Q: The target is replication initiator protein A from Sneathia, possibly just one domain of it: MLLLYEPYYQLPKNLFEMRRKGQLSLTAFDVIILFIDRYRISNFIDKKSGKVYIIYTIENLMKDLNIKNRNVLIKAINELEEKALIEKQRGYNKPTKYYIL

The starting binder is a nanobody, numbered sequentially along its chain: QVQLQESGGGLVQPGGSLRLSCTASESLYDFASMGWYRQISGKERELVARIRFLTGRTDYSDSVKGRFTITRDNTKNTVYLQMNSLKRGDTAVYYCNAKRWINRGLEDIWGQGTQVTVSS

The predicted pose of the binder on its target:
């Protein structure tokens, strides 16, 4: 019997390979999995590009991953950007937008 | 060292079609993206088409949208560029590019280049 009532996360094979090879930290891996999950249901669309984006605060990431140190998450997000897995767009007094690449 | 083997170029009349192939020496799961750039004589290399492997998103230059299609075959470690309705302005050397994940960031890998000539 399938577990259709339980939610699941998508695990792209290329992300698994990066983690297995030590090319992506465990925290960065966890963050991109959560980003992909939120992306699937996102209604946020950049009007100029037509690209879907997400908003995910550091506070919510700390809660969802049970991580108490903000800098751990900031470092993980920077890692994702360096790997061309995400693009972030910061705005003055606005939440950071994340685009999955 | 990772290598990209290109094929499929040649001479074609305007309105004709060609399919370029680019085969990586390792699994496509190692790459963030693959695609083609072209260099028209006397100009700098420009993006033609790219496929991003995390999302499957494709990017096309405006000059080729609707005429060119990029696809992949993971079992053959190959990406393809189907080029339809070719114009004389598409004449160029086409270079396969792959962005490979490494421990810190990305590494650009380039193929040798494939001549495409559109002429009557």
């Amino acid at each position: 019997m399938l577990l259709l009532y339980e939610p699941y996360y998508q695990l792209p094979k290329n992300l698994f390979e990066m983690r297995r090879k030590g090319q992506l930290s465990l925290t960065a891996f966890d963050v991109i999995i959560l980003f992909i999950d939120r992306y699937r249901i996102s209604n946020f669309i950049d009007k100029k590009s037509g690209k879907v984006y997400i908003i995910y605060t550091i506070e919510n990431l700390m809660k969802d991953l049970n991580i108490k140190n903000r800098n751990v998450l900031i470092k993980a997000i920077n890692e994702l950007e360096e790997k061309a897995l995400i693009e972030k767009q910061r705005g003055y007094n606005k939440p950071t937008k994340y685009y999955i690449l | 060292q990772v290598q990209l083997q290109e094929s499929g170029g040649g001479l074609v009349q305007p309105g004709g079609s060609l399919r370029l192939s680019c085969t990586a020496s390792e699994s496509l799961y190692d790459f963030a993206s693959m695609g083609w750039y072209r260099q028209i004589s006397g100009k700098e290399r420009e993006l033609v088409a790219r496929i991003r492997f995390l999302t499957g998103r494709t990017d096309y230059s405006d000059s080729v949208k609707g005429r060119f299609t990029i696809t992949r075959d993971n079992t053959k470690n190959t990406v393809y560029l189907q080029m339809n309705s070719l114009k004389r302005g598409d004449t160029a050397v086409y270079y396969c590019n792959a962005k490979r994940w490494i421990n810190r960031g990305l590494e650009d890998i380039w193929g040798q280049g494939t001549q495409v000539t559109v002429s009557s």

A: Every structure and outcome here is a computer prediction, and none has been confirmed by experiment.

Q: The opening round is I102->F, in the binder's CDR3. Keep or toss, binding-wise?

A: Toss; predicted binding worsens. Both residues hydrogen-bond through their backbone to the target's K83, so the contacts don't explain the drop. The starting design remains the incumbent.

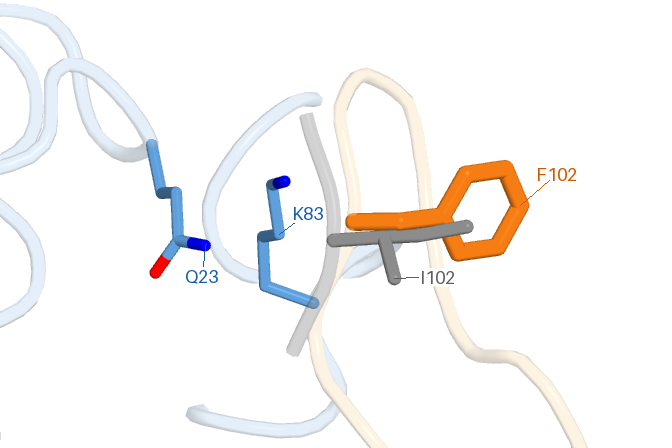
I102->F beside target Q23 and K83, with the old side chain gray, the new one orange and the target's residues blue. In every panel, a dashed line is a polar contact in that particular model; some don't hold up in repeat predictions, and the text doesn't count them.

Q: Does R52->I, in CDR2, give better affinity than the incumbent has?

A: No, poorer predicted affinity. Isoleucine still rests against the target's L101, but its neighbors suffer. Binder F53 loses its backbone hydrogen bond to target N14, and binder R57 loses its bonds to target Y39 and the I100 backbone. The short, branched side chain seems to offer nothing in return.

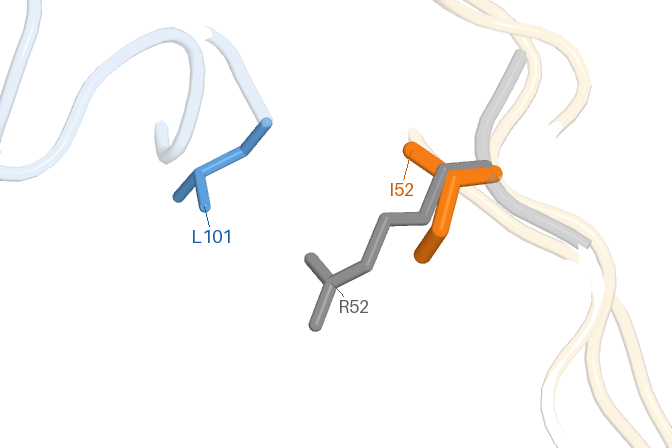
R52->I beside target L101.

Q: Does F53->Y, also in CDR2, leave binding intact?

A: No, it is predicted to impair binding. Tyrosine lies against the target's N14 without the backbone hydrogen bond phenylalanine makes there. Binder R57 also exchanges its bond to target Y39 for packing against K51. The added hydroxyl finds no bonding partner on the target and may unsettle the loop.

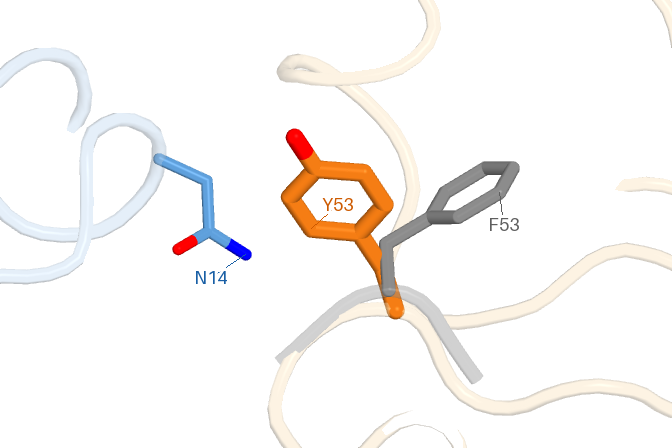
F53->Y beside target N14.

Q: R52->W: keep or toss?

A: Keep; modelled binding improves, and this becomes the incumbent. Tryptophan retains the contact with target L101 and also reaches A84. Nearby, binder T55 gains a backbone-to-backbone hydrogen bond with L101, while binder R57 packs against target K51 and binder D59 forms a salt bridge with it.

The F53 bond to N14 and the R57 bond to Y39 disappear, as they do with isoleucine. The likely difference is that a broad ring covers more of this nonpolar patch and lets CDR2 settle into compensating contacts.

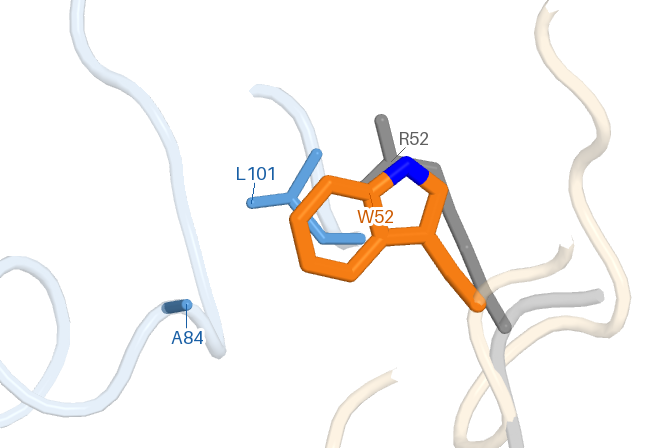
R52->W beside target A84 and L101.

Q: Does R57->K, in CDR2, improve on the incumbent's affinity?

A: No, predicted affinity is about equal, so R57 stays. Arginine packs against the target's K51, which puts like charges close together. Lysine instead hydrogen-bonds to target Y39 and the I100 backbone, but the binder's D59 loses its salt bridge to K51. Gains and losses appear to cancel.

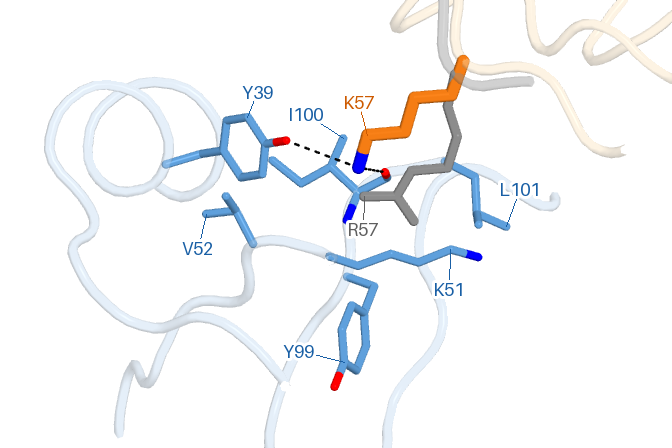
R57->K among target residues including Y39, K51 and I100.

Q: Does binding survive W101->N, in CDR3?

A: It is predicted to weaken, so W101 stays. The binder's tryptophan spreads across target N14, M18, K83 and L85, and hydrogen-bonds with Q23 and the K83 backbone. Asparagine retains only the M18 contact and the backbone bond to Q23, and binder N103 loses its bond to K83 too. A small polar group probably cannot fill this broad site or brace the loop.

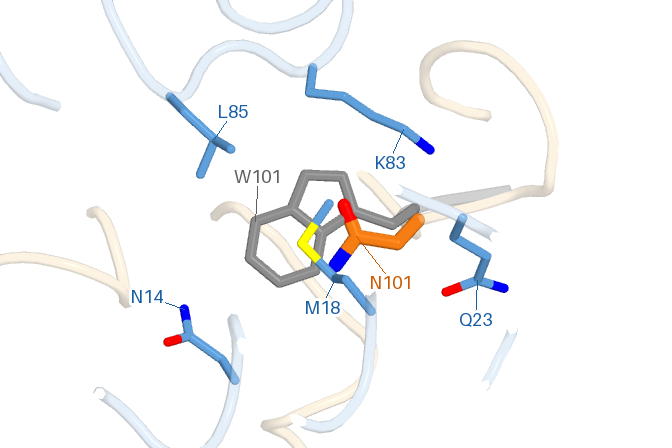
W101->N among target N14, M18, Q23, K83 and L85.

Q: Keep or toss N103->T, further along CDR3?

A: Either; predicted binding is unaffected, and the incumbent stands. This position holds the target's K83 through a backbone hydrogen bond, which threonine supplies just as well. Elsewhere, binder R57 picks up a salt bridge with target E87, to no evident benefit.

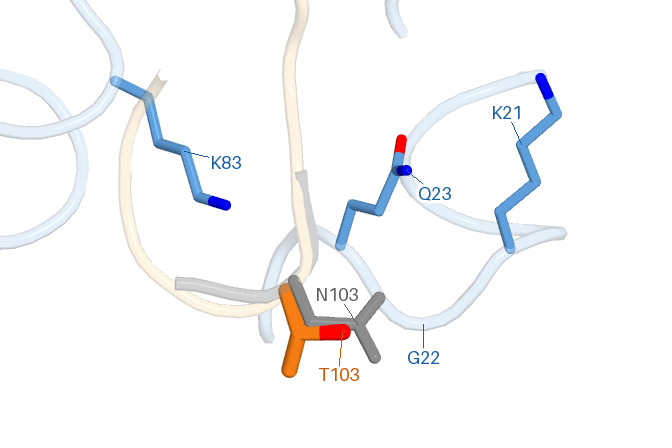
N103->T near target K21, G22, Q23 and K83.

Q: Does L54->N, in CDR2, bring better affinity?

A: No, far poorer predicted affinity, so it is dropped. Leucine nestles among the target's P12, L15 and I100, all nonpolar. With asparagine, the binder can no longer be placed reliably on the target. The residues are similar in size, which suggests that the trouble is burying an amide in a greasy site.

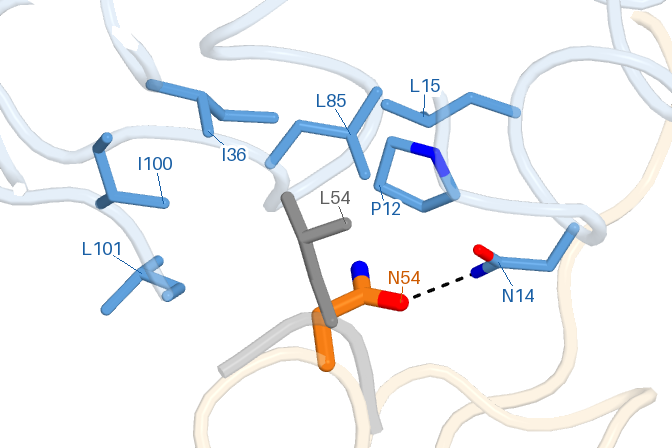
L54->N among target residues including P12, L15 and I100.

Q: Does D59->G, at the end of CDR2, leave binding intact?

A: No, it impairs modelled binding, and D59 stays. Glycine gives up the salt bridge to the target's K51 and makes no lasting contact of its own. Binder R57 regains its hydrogen bond to target Y39, but that apparently cannot replace the charge pair.

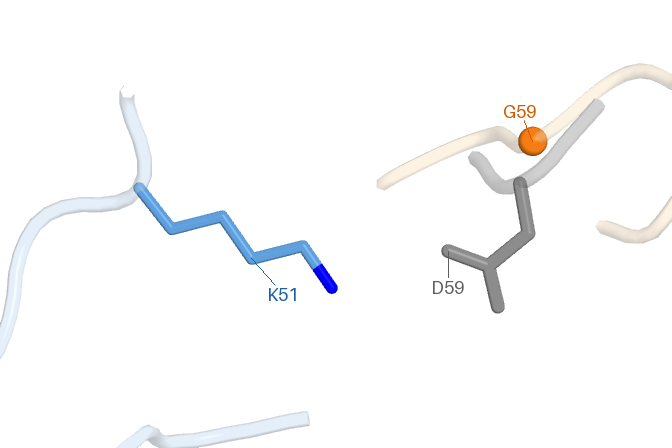
D59->G beside target K51.

Q: L106->I, in CDR3: keep or toss?

A: Either; computed binding is about the same, so L106 remains. Leucine leans on the target's K83, whose long hydrocarbon stem can serve as a nonpolar surface. Isoleucine preserves that contact and adds A84, so both shapes seem to fit.

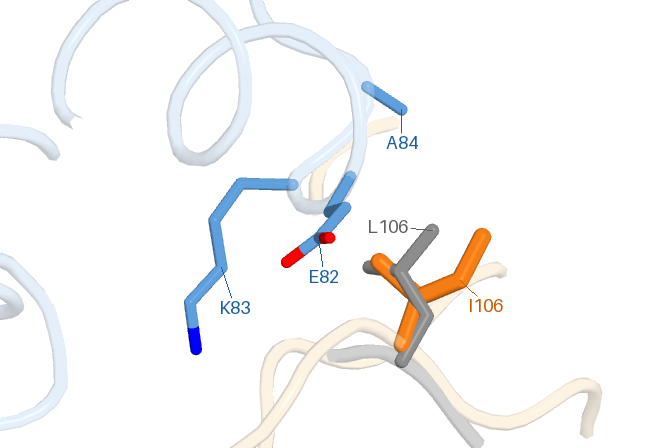
L106->I beside target E82, K83 and A84.

Q: Does F53->L give better affinity than the incumbent has?

A: No, about equal predicted affinity, and F53 stays. In the incumbent, phenylalanine only grazes the target's N14, and leucine does likewise. Binder L54 loses contact with target I100, and binder T55 loses its backbone-to-backbone bond with L101, at no clear cost. The aromatic ring looks dispensable here.

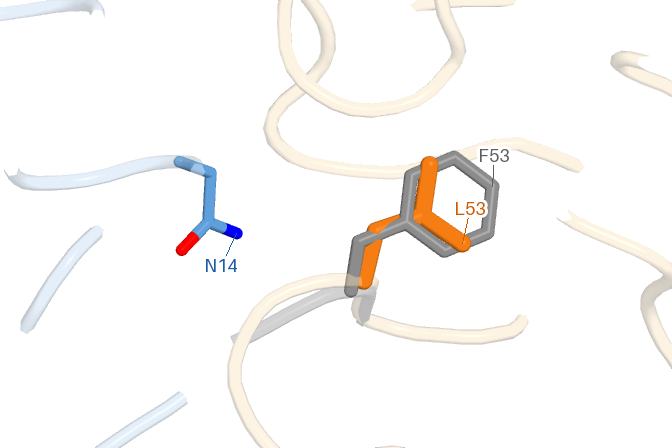
F53->L beside target N14.

Q: Does L106->Q preserve binding?

A: No, predicted binding declines, so it is discarded. Glutamine trades the packing against target K83 for a hydrogen bond to the E82 backbone. In CDR2, R57 gains contact with target L101, and T58 a backbone bond to K51. Since isoleucine is tolerated and these gains fall short, nonpolar contact with K83 seems to be what matters.

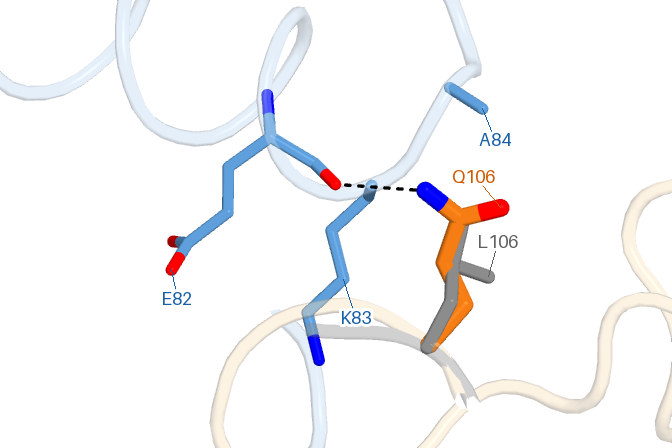
L106->Q beside target E82, K83 and A84.

Q: Keep or toss L54->E?

A: Toss; predicted binding worsens sharply. Leucine's fit against target P12, L15 and I100 gives way to a complex with no dependable arrangement. Glutamate would have to shed water to bury its charge among those residues, which is usually very costly.

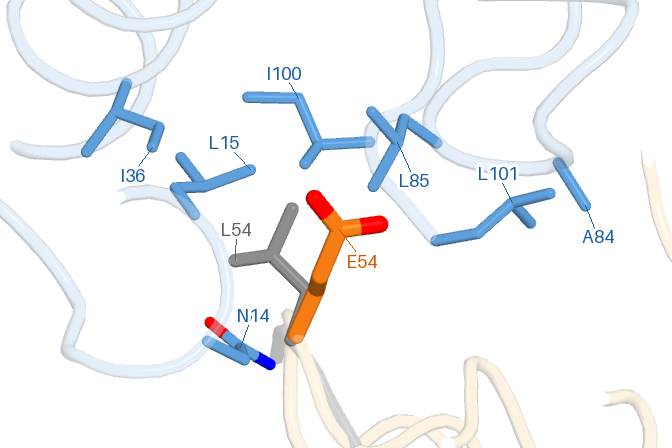
L54->E, overlaid on the incumbent's pose, among target residues including L15, I36 and I100.

Q: Does G105->T, in CDR3, raise affinity?

A: No, predicted affinity is much poorer, and G105 stays. Glycine merely brushes the target's E82 and K83, and threonine makes no consistent contact. The damage shows along the loop: binder W101 loses contact with target N14, and binder I102 and N103 both lose their backbone bonds to K83. Glycine may permit a bend or close approach that a branched residue cannot.

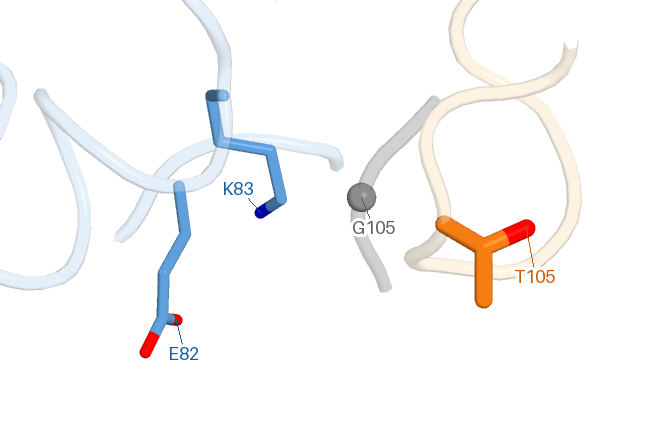
G105->T near target E82 and K83.

Q: Does L54->S leave binding intact?

A: No, it severely impairs predicted binding and is rejected. Again the model finds no convincing way to dock the binder. Serine is uncharged, but it is polar and probably too short to replace leucine against the target's P12, L15 and I100.

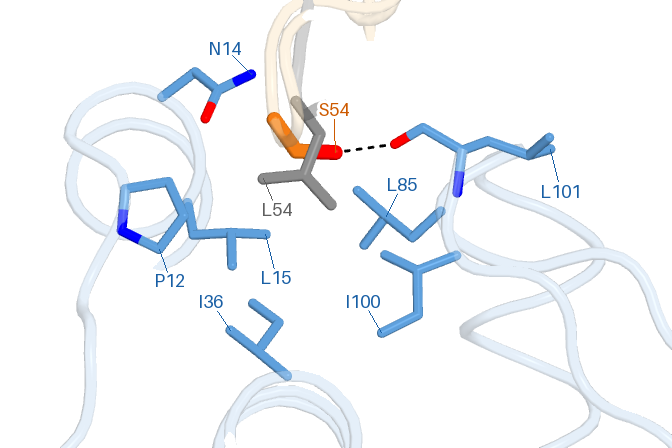
L54->S among target residues including P12, L15 and I100.

Q: G105->Q: keep or toss?

A: Toss; modelled binding worsens. Glutamine skims the target's Q23 in place of E82 and K83, and the same W101, I102 and N103 contacts vanish as with threonine. Binder R57 gains contact with target L101 and a salt bridge to E87, while binder D30 comes near the like-charged target E17. An unbranched stem disturbs CDR3 too, suggesting that the loop relies on glycine itself.

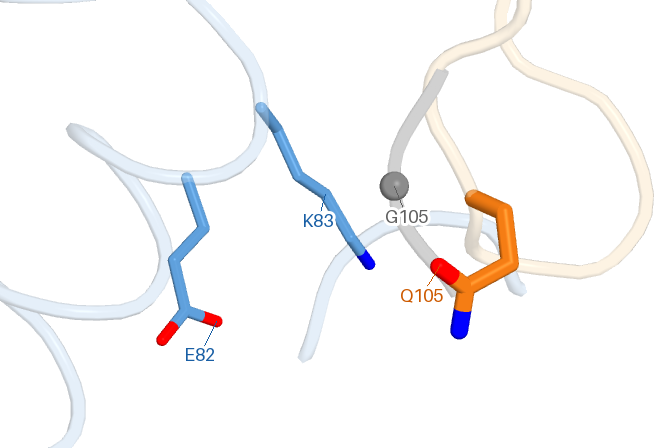
G105->Q near target E82 and K83.

Q: Does L54->G improve affinity over the incumbent?

A: No, predicted affinity is far poorer, so L54 stays. With no side chain to meet target P12, L15 and I100, the binder again has no trustworthy placement. Glycine introduces no polar side chain, so avoiding polarity seems insufficient: the site also needs filling.

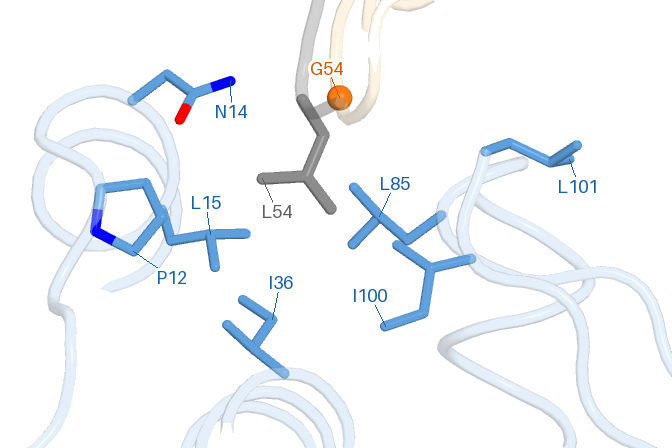
L54->G among target residues including P12, L15 and I100.

Q: Does Y29->L, in CDR1, leave binding intact?

A: Yes, and it is predicted to improve it, making this the incumbent. Tyrosine and leucine both sit against the target's K13 and N14. Leucine may fit more comfortably, but the unchanged contacts don't establish why it does better.

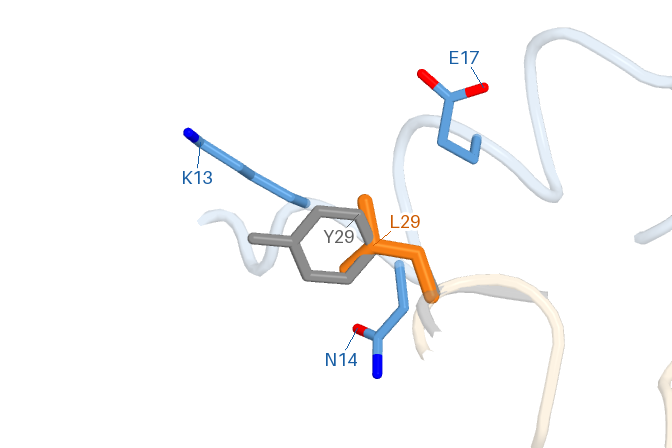
Y29->L beside target K13, N14 and E17.

Q: Keep or toss N103->Q?

A: Either; predicted binding is essentially unchanged, so N103 stays. Glutamine maintains the backbone bond to target K83 and adds a hydrogen bond to the K21 backbone. An exposed bond like this may gain little over bonding to water.

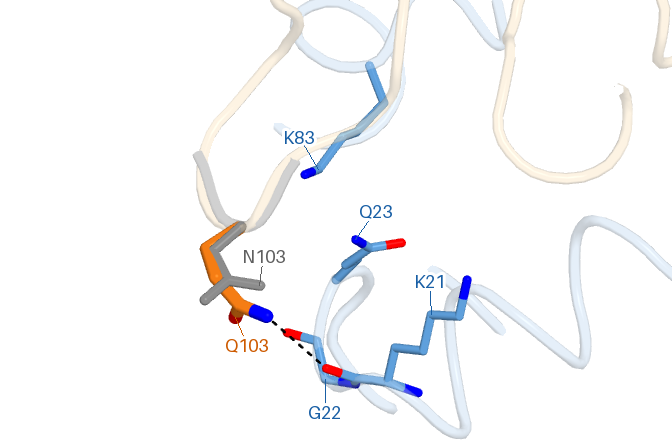
N103->Q near target K21, G22, Q23 and K83.

Q: Which design is best overall?

A: The one carrying R52->W and Y29->L. Its predicted binding is far better than the starting design's, though confidence in the modelled interface is only moderate.

Its sequence is: QVQLQESGGGLVQPGGSLRLSCTASESLLDFASMGWYRQISGKERELVARIWFLTGRTDYSDSVKGRFTITRDNTKNTVYLQMNSLKRGDTAVYYCNAKRWINRGLEDIWGQGTQVTVSS

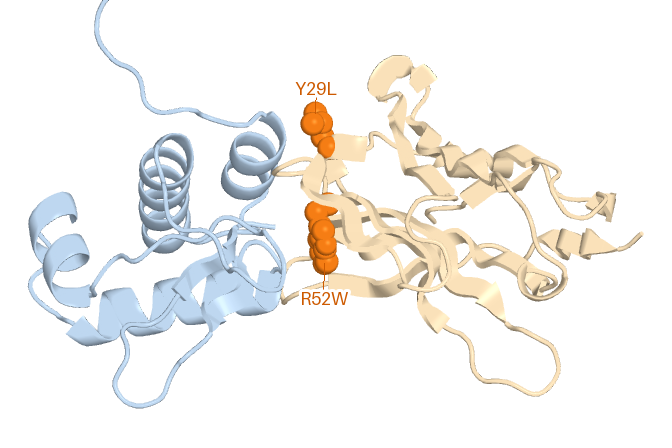
The whole final complex, with the target pale blue, the binder pale orange and the side chains that differ from the start as orange spheres.

Q: What does this target want from a binder?

A: The predictions favor nonpolar side chains that fill its nonpolar patches. In CDR2, that means leucine at 54 against target P12, L15 and I100, and tryptophan at 52 across A84 and L101, supported by an acidic residue at 59 facing K51. In CDR3, they favor tryptophan at 101 over target N14, M18, K83 and L85, glycine at 105, and leucine or isoleucine at 106, with the backbone of 102 and 103 bonded to K83.

In CDR1, leucine is preferred to tyrosine at 29. Binder D30 pairs with target K21, and binder T55 lies against I100 and L101, though neither is tested by an edit. There is some latitude at 53 for leucine, at 57 for lysine, and at 103 for threonine or glutamine.

Above all, the predictions argue against polar, charged or tiny residues at 54, and against replacing glycine at 105. They also disfavor polar replacements at 101 and 106, removing the acid at 59, isoleucine at 52, tyrosine at 53 and phenylalanine at 102.